Student: Which sequences are we working with?

Tutor: The target is an antibiotic biosynthesis monooxygenase from Methylobacteriaceae, or possibly one domain of it: MKSNTRKQVEAEIIRTMAEAQDAGLGDGIEAARRAFPGVPDVVLYECWTNLDTQRTEAWWQTIERTIDVEVIRSALQATGQTPT

The starting design is a 93-residue minibinder: DDDDDDDDLARAFVEFLRRLRRRRSVSRSEIKPAIIKAVISMVRAFVAAALAAAGGGNSPSSPPHLSPETRARIKAKLRAAIKPARREWRRLI

The predicted pose of the binder on its target:
């Protein structure tokens, strides 16, 4: 019994969901159900949750970085010391 | 110590997200840039307000500055304001 094979299948399911989301086709669960018809729905929802958590964390890191950078940039620009 | 402004800001940010979701003409690729733009606008508004408050001093020979403490406070306020939206993200989007 190979746990790495399950991880590989789960990675492919997640990739399918991500591609559907990026294409504007909703959450990607229907696309994954179609591509992996033998996979129980509970596994598909777990994969979707993992993808959504992953994207949410990356997204909020982008928000926090944006705040940090823009606080400095805006403060320097207001004093007339920034090159831009 | 008045934290009501943080709750109001957080509610406004959540409502902004809800309005973005409700707009059917806004694609998924447009949502994230719109939020980044809104966050930049919020930062600029807080920085401008803080500089205006600092400019109330009597120091005409030097430009107003934003102390490291004030910059940290702005960051903390904005992080607090986005936290409820972060917790509710799956329900909102």
């Amino acid at each position: 019994m190979k746990s790495n094979t399950r991880k590989q299948v789960e990675a492919e399911i997640i990739r399918t969901m991500a591609e559907a989301q990026d294409a504007g086709l909703g959450d990607g669960i229907e696309a994954a159900r179609r591509a992996f018809p033998g996979v129980p729905d509970v596994v598909l929802y777990e994969c979707w949750t993992n993808l959504d958590t992953q994207r949410t964390e990356a997204w909020w890191q982008t928000i926090e970085r944006t705040i940090d950078v823009e606080v400095i940039r805006s403060a320097l620009q207001a004093t007339g010391q920034t090159p831009t | 110590d008045d934290d009501d402004d943080d709750d109001d800001l957080a509610r406004a940010f959540v409502e902004f997200l809800r309005r973005l979701r409700r707009r059917r003409s806004v694609s998924r690729s447009e949502i994230k840039p719109a939020i980044i733009k809104a966050v930049i606008s919020m930062v600029r508004a807080f920085v401008a307000a803080a500089l205006a408050a600092a400019g109330g001093g009597n120091s005409p020979s030097s430009p107003p500055h934003l102390s490291p403490e004030t910059r940290a406070r702005i960051k903390a306020k904005l992080r607090a304001a986005i936290k409820p939206a972060r917790r509710e993200w799956r329900r909102l989007i």

Student: Where does it sit?

Tutor: On a helical stretch of the target, roughly Thr49 to Thr79, using mainly its own second and third helices. The target offers aromatic Trp59 and Trp60, aliphatic Ile63, Ile67 and Val71, and acidic Glu57, Glu64, Asp68 and Glu70. All structures here are modeled, so every binding effect is a prediction rather than a measurement. Each variant is made from, and compared with, the best design so far, the incumbent.

Student: What does Ile36→Thr do in the binder's second helix?

Tutor: It is predicted to bind better, and becomes the incumbent. Ile36 packs on the target's Trp59, whereas threonine hydrogen-bonds to that tryptophan and packs on the target's Ile63. Elsewhere, the binder's Lys32 gains a hydrogen bond to the target's Thr56, while binder Phe13 loses its contact with Trp60. Threonine probably suits this spot because it offers both a hydroxyl for bonding and a methyl for packing.

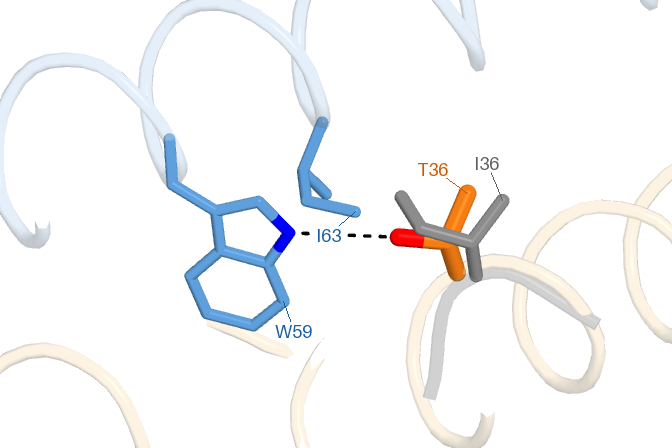
Ile36→Thr by the target's Trp59 and Ile63, with the old binder laid onto the new pose, the old side chain gray, the new one orange and target residues blue. Throughout, dashed lines are the polar contacts of just the one model drawn; some don't hold up in repeat predictions, and the text doesn't count them.

Student: And Arg86→Glu, in the third helix?

Tutor: That variant is predicted to bind far worse. In the incumbent, Arg86 forms salt bridges with the target's Glu57 and Glu64 and lies against its Trp60. With glutamate, no reliable pose emerges, so there are no new contacts to describe. A likely cause is that an acid between two acids turns attraction into repulsion.

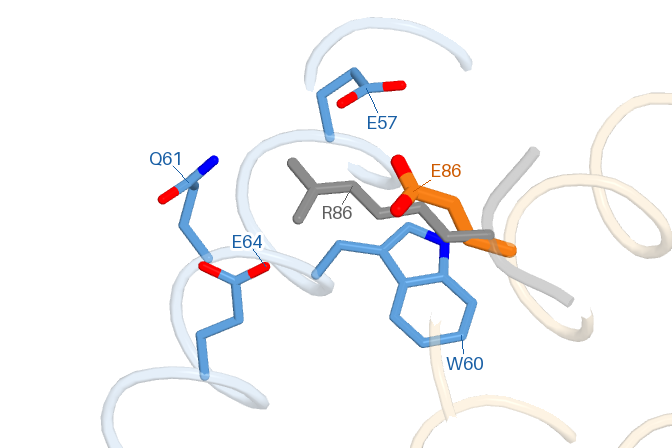
Arg86→Glu laid onto the incumbent's pose, with the target's Glu57, Trp60, Gln61 and Glu64.

Student: How does Val43→Asn fare in the second helix?

Tutor: It is predicted to bind worse. Valine rests on the target's Ile67, Glu70 and Val71. Asparagine keeps the latter two but loses Ile67, and the neighboring binder Arg44 loses its packing and salt bridge with Glu70. I would infer that a polar amide is a poor match for this largely hydrophobic patch.

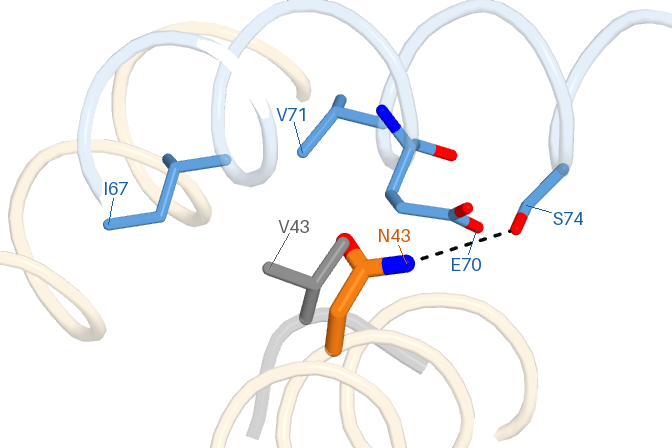
Val43→Asn with the target's Ile67, Glu70, Val71 and Ser74.

Student: What about Ile74→Val in the binder's third helix?

Tutor: Predicted binding is about the same, so the incumbent stays. Either side chain only grazes the target's Val71, and removing one carbon so far out on the rim probably costs little.

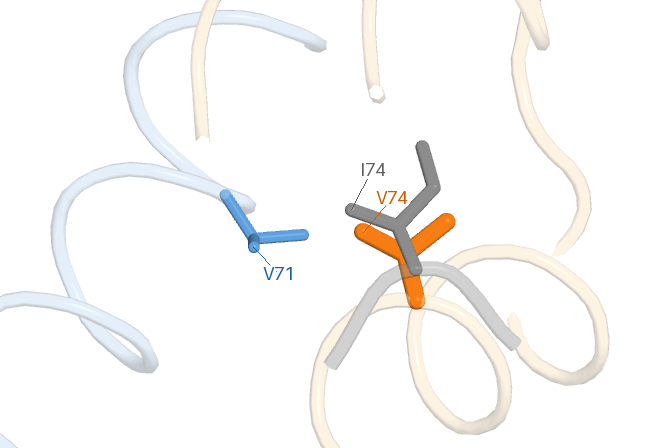
Ile74→Val beside the target's Val71.

Student: What happens with Arg44→Tyr in the second helix?

Tutor: The prediction hardly moves, and we keep Arg44. Arginine packs against the target's Glu70 and forms a salt bridge with it. Tyrosine hydrogen-bonds to that glutamate instead and leans on the target's Ser74. Either the new contacts make up for the old, or neither set contributes much.

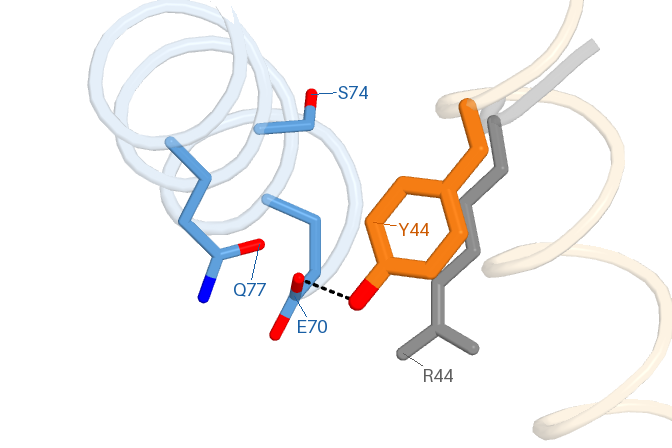
Arg44→Tyr with the target's Glu70, Ser74 and Gln77.

Student: And Arg44→Ser?

Tutor: It too is predicted to bind about as well as the incumbent. Serine gives up the contacts with the target's Glu70 and merely brushes its Ser74, while binder Val47 picks up the target's Ala75. That suggests the salt bridge is dispensable, perhaps because water competes well for exposed charges.

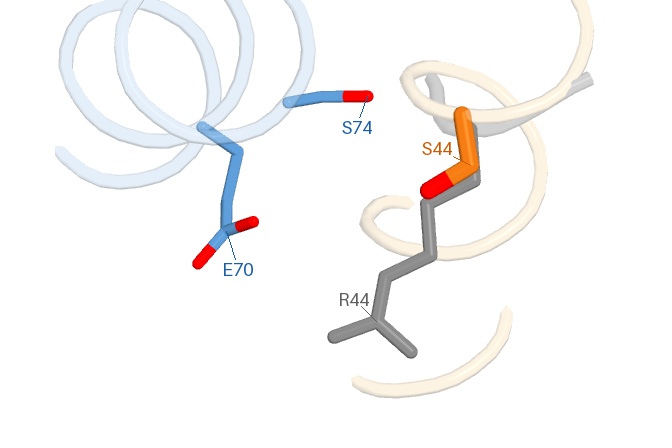
Arg44→Ser with the target's Glu70 and Ser74.

Student: How about Val43→Lys?

Tutor: This one is predicted to bind far worse. Valine's packing on the target's Ile67, Glu70 and Val71 gives way to a complex that cannot be placed with confidence. Although Glu70 might seem to invite a lysine, a long, charged side chain is probably hard to accommodate against Ile67 and Val71.

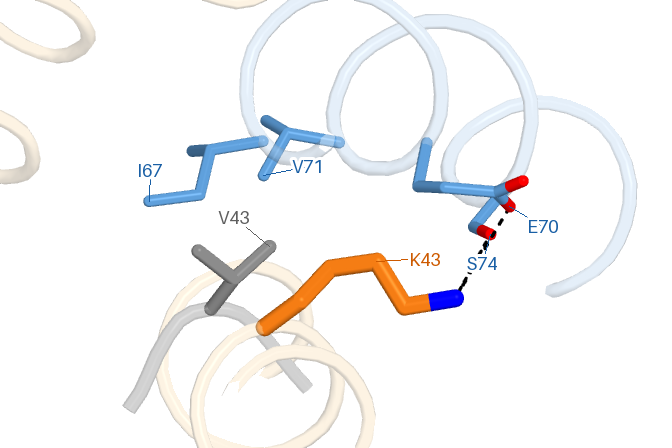
Val43→Lys with the target's Ile67, Glu70, Val71 and Ser74.

Student: And Val43→Ile?

Tutor: Predicted binding is essentially unchanged, so valine stays. Isoleucine covers the same target residues: Ile67, Glu70 and Val71. Around it, binder Val47 gains packing on the target's Ala75 and binder Lys75 a salt bridge to Asp68, while binder Val39 and Arg44 lose their packing on Ile67 and Glu70, respectively. Taken with asparagine and lysine, this points to a need for a branched hydrophobic side chain, with no evident reward for the extra carbon.

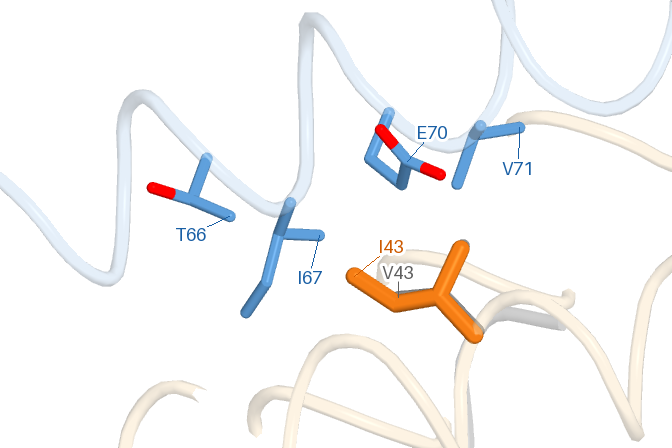
Val43→Ile with the target's Thr66, Ile67, Glu70 and Val71.

Student: What does Arg44→Lys give?

Tutor: No real change in predicted binding. Lysine keeps the positive charge but not the salt bridge, making only glancing contact with the target's Glu70 and Ser74. Keeping a charge does not guarantee keeping its partner, though here that seems not to matter.

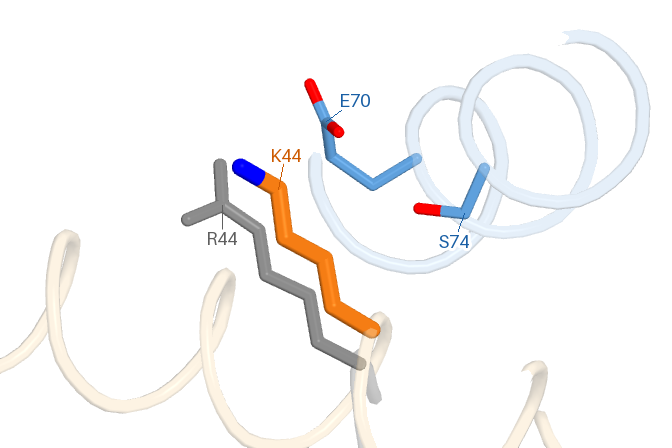
Arg44→Lys with the target's Glu70 and Ser74.

Student: What about Leu51→Ile, further along the second helix?

Tutor: It is predicted to bind much as the incumbent does. Leucine packs on the target's Ala78, whereas isoleucine only skims that residue and the target's Ala75. Binder Val47 gains packing on Ala75. The exact shape of the side chain appears unimportant at this end of the site.

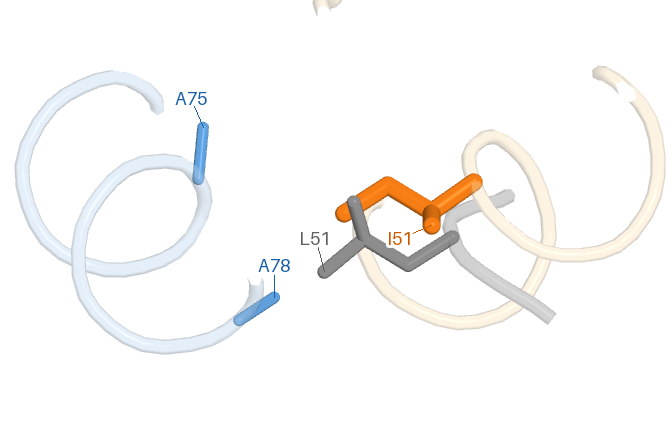
Leu51→Ile with the target's Ala75 and Ala78.

Student: And Val47→Glu in the same helix?

Tutor: The variant is predicted to bind worse. Valine sits against the target's Ser74, but glutamate makes only faint contact with Glu70, Val71 and Ser74. Binder Arg44 also stops packing on Glu70, and binder Leu51 on the target's Ala78. Plausibly, a carboxylate near an acidic and partly hydrophobic surface loosens this part of the helix's fit.

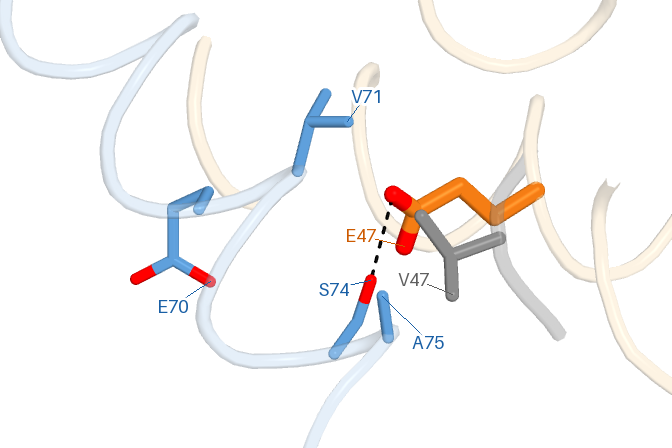
Val47→Glu with the target's Glu70, Val71, Ser74 and Ala75.

Student: How does Arg44→Asn do?

Tutor: It comes out level in predicted binding. Asparagine trades arginine's contacts with the target's Glu70 for a hydrogen bond to its Ser74. Binder Lys75 gains a salt bridge with the target's Asp68, and binder Leu51 loses contact with Ala78. A new hydrogen bond need not mean a better design.

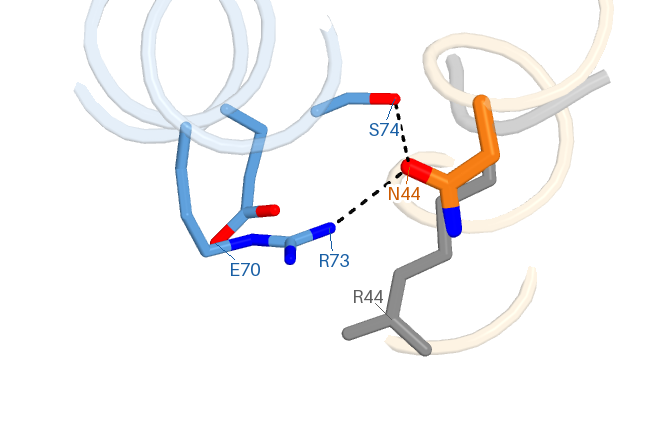
Arg44→Asn with the target's Glu70, Arg73 and Ser74.

Student: And Arg44→Glu?

Tutor: Again, predicted binding is about the same. The salt bridge disappears, leaving a negative charge close to the target's Glu70 with no apparent penalty. Compare binder position 86, where the same mutation is predicted to be very costly. Position 44 is probably exposed enough for water to screen the repulsion.

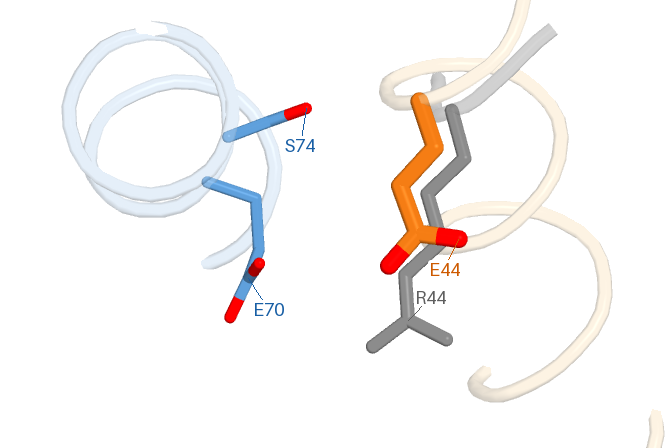
Arg44→Glu with the target's Glu70 and Ser74.

Student: What about Arg44→Leu?

Tutor: It is predicted to bind neither better nor worse. Leucine drops the contacts with the target's Glu70 and just reaches its Ser74. Since aromatic, polar, charged and aliphatic replacements all fare alike, this position seems to contribute little. The incumbent still carries Ile36→Thr alone.

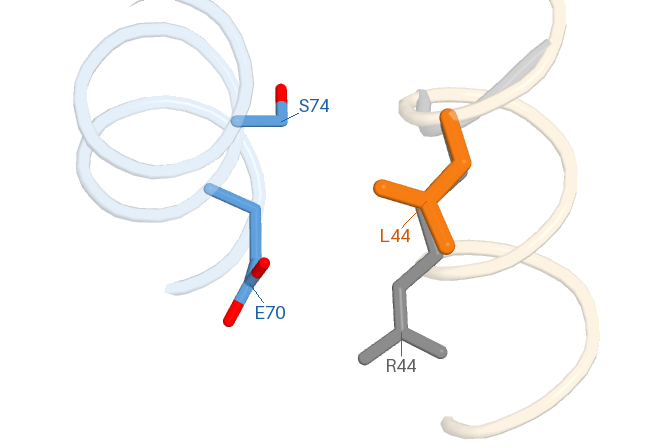
Arg44→Leu with the target's Glu70 and Ser74.

Student: What comes of Arg86→Tyr?

Tutor: It is predicted to bind far worse. Arginine bridges the target's Glu57 and Glu64 while packing on Trp60, and with tyrosine there is no trustworthy pose. Because a neutral ring fails as glutamate does, repulsion alone cannot explain both results. The site more likely depends on arginine's positive charge and reach.

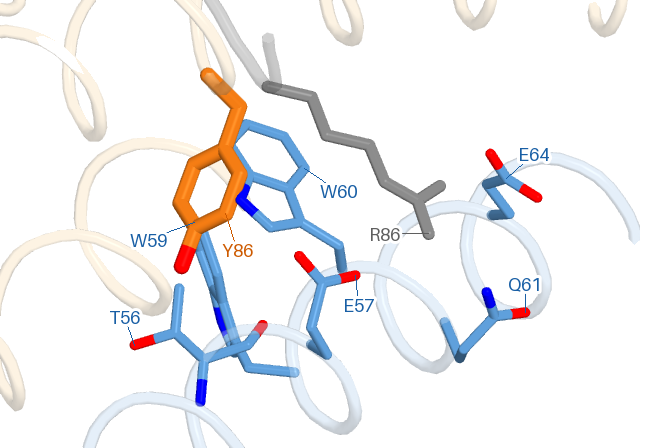
Arg86→Tyr laid onto the incumbent's pose, with the target's Glu57, Trp60 and Glu64 among the residues drawn.

Student: And Arg79→His, in the binder's third helix?

Tutor: This variant is predicted to bind better, and takes over as the incumbent, carrying Ile36→Thr/Arg79→His. Arginine packs on the target's Glu64 and forms salt bridges with Glu64 and Asp68. Histidine keeps the packing and hydrogen-bonds to Asp68, while binder Lys75 loses contact with the target's Ile67. The contacts alone do not explain the gain. One possibility is that a compact ring has less flexibility to lose on binding.

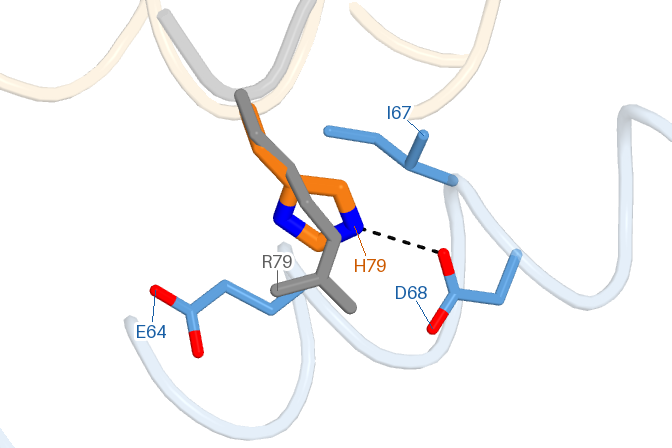
Arg79→His with the target's Glu64, Ile67 and Asp68.

Student: What does Lys32→Tyr do in the second helix?

Tutor: It is predicted to bind far worse than the new incumbent. Lysine hydrogen-bonds to the target's Thr56 and packs on both Thr56 and Trp59. Tyrosine retains only the Trp59 contact, and binder Thr36 loses its hydrogen bond to Trp59 and its packing on Ile63. A new salt bridge from binder Arg28 to the target's Asp52 does not compensate. The bulky ring may disturb the arrangement that Lys32 and Thr36 share around the tryptophan.

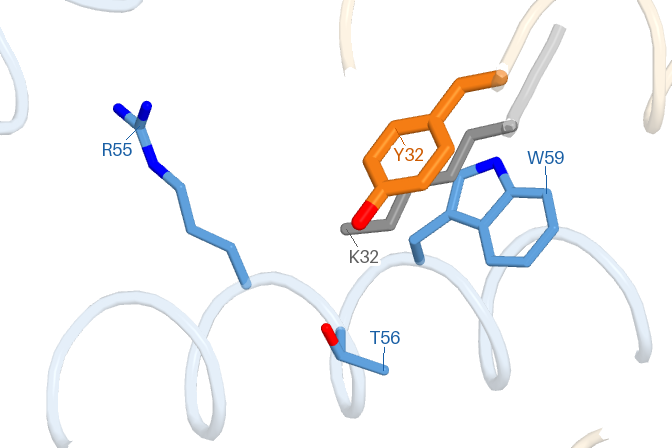
Lys32→Tyr with the target's Arg55, Thr56 and Trp59.

Student: How about Leu51→Phe?

Tutor: Predicted binding holds steady, and leucine stays. Phenylalanine spreads beyond the target's Ala78 onto its Ala75 and Thr79, and binder Ala85 gains contact with Trp60. As with isoleucine, reshaping contact at this edge seems to count for little, even when more surface is covered.

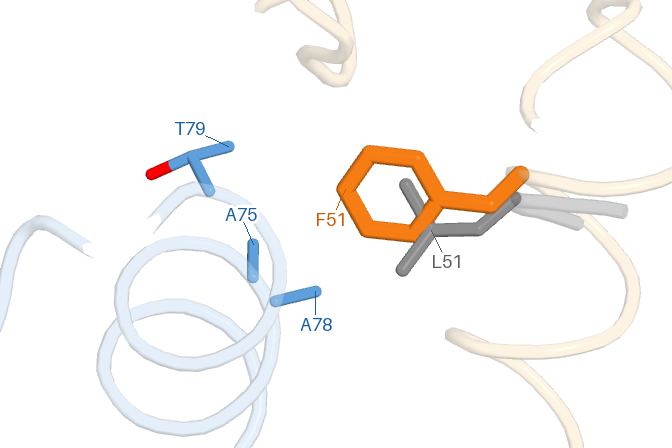
Leu51→Phe with the target's Ala75, Ala78 and Thr79.

Student: And Lys75→Tyr in the binder's third helix?

Tutor: That is predicted to bind worse. Lysine lies along the target's Asp68 and Val71. Tyrosine keeps Asp68 but swaps Val71 for Ile67, and binder His79 loses its hydrogen bond to Asp68. The ring may unsettle that neighbor, and it also removes a positive charge beside an acidic residue.

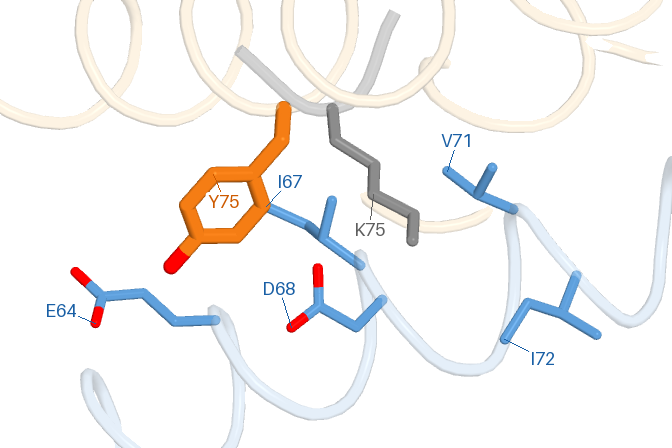
Lys75→Tyr with the target's Glu64, Ile67, Asp68, Val71 and Ile72.

Student: Which design comes out best overall?

Tutor: The one carrying Ile36→Thr/Arg79→His. It is predicted to bind far better than the starting design, and its interface is modeled with confidence. Its sequence is: DDDDDDDDLARAFVEFLRRLRRRRSVSRSEIKPAITKAVISMVRAFVAAALAAAGGGNSPSSPPHLSPETRARIKAKLHAAIKPARREWRRLI

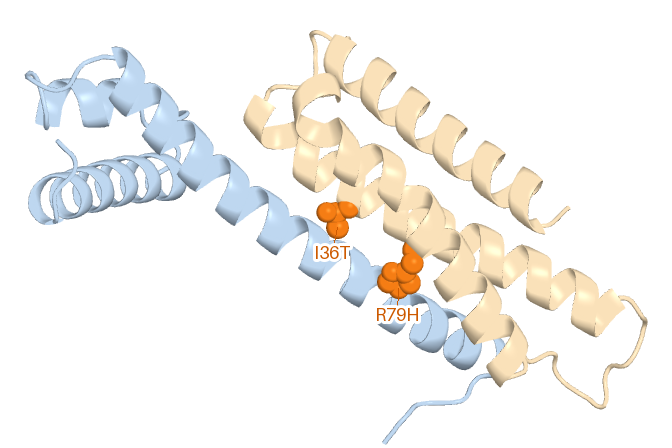
The final complex, with the target pale blue, the binder pale orange and the side chains changed from the start shown as orange spheres.

Student: So what does this target want from a binder?

Tutor: The predictions favor a hydrophobic middle with well-placed polar groups around it. Binder position 43 does best with valine or isoleucine against the target's Ile67 and Val71, and position 47 prefers valine to glutamate. Binder Ile35, Val39, Leu78, Ile82 and Trp89 also pack on the target's tryptophans and isoleucines, though no mutation tests them.

Around the target's Thr56 and Trp59, the favored binder residues are Lys32 and a small hydrogen-bonding Thr36. Along its acidic stripe, they are Arg86 between Glu57 and Glu64, with His79 and Lys75 beside Asp68. Binder position 44 tolerates every replacement tried, and positions 51 and 74 accept the hydrophobic swaps tried, all without predicted gain.

The predictions argue against asparagine or lysine at 43, an acid at 47, tyrosine at 32 or 75, and giving up the arginine at 86.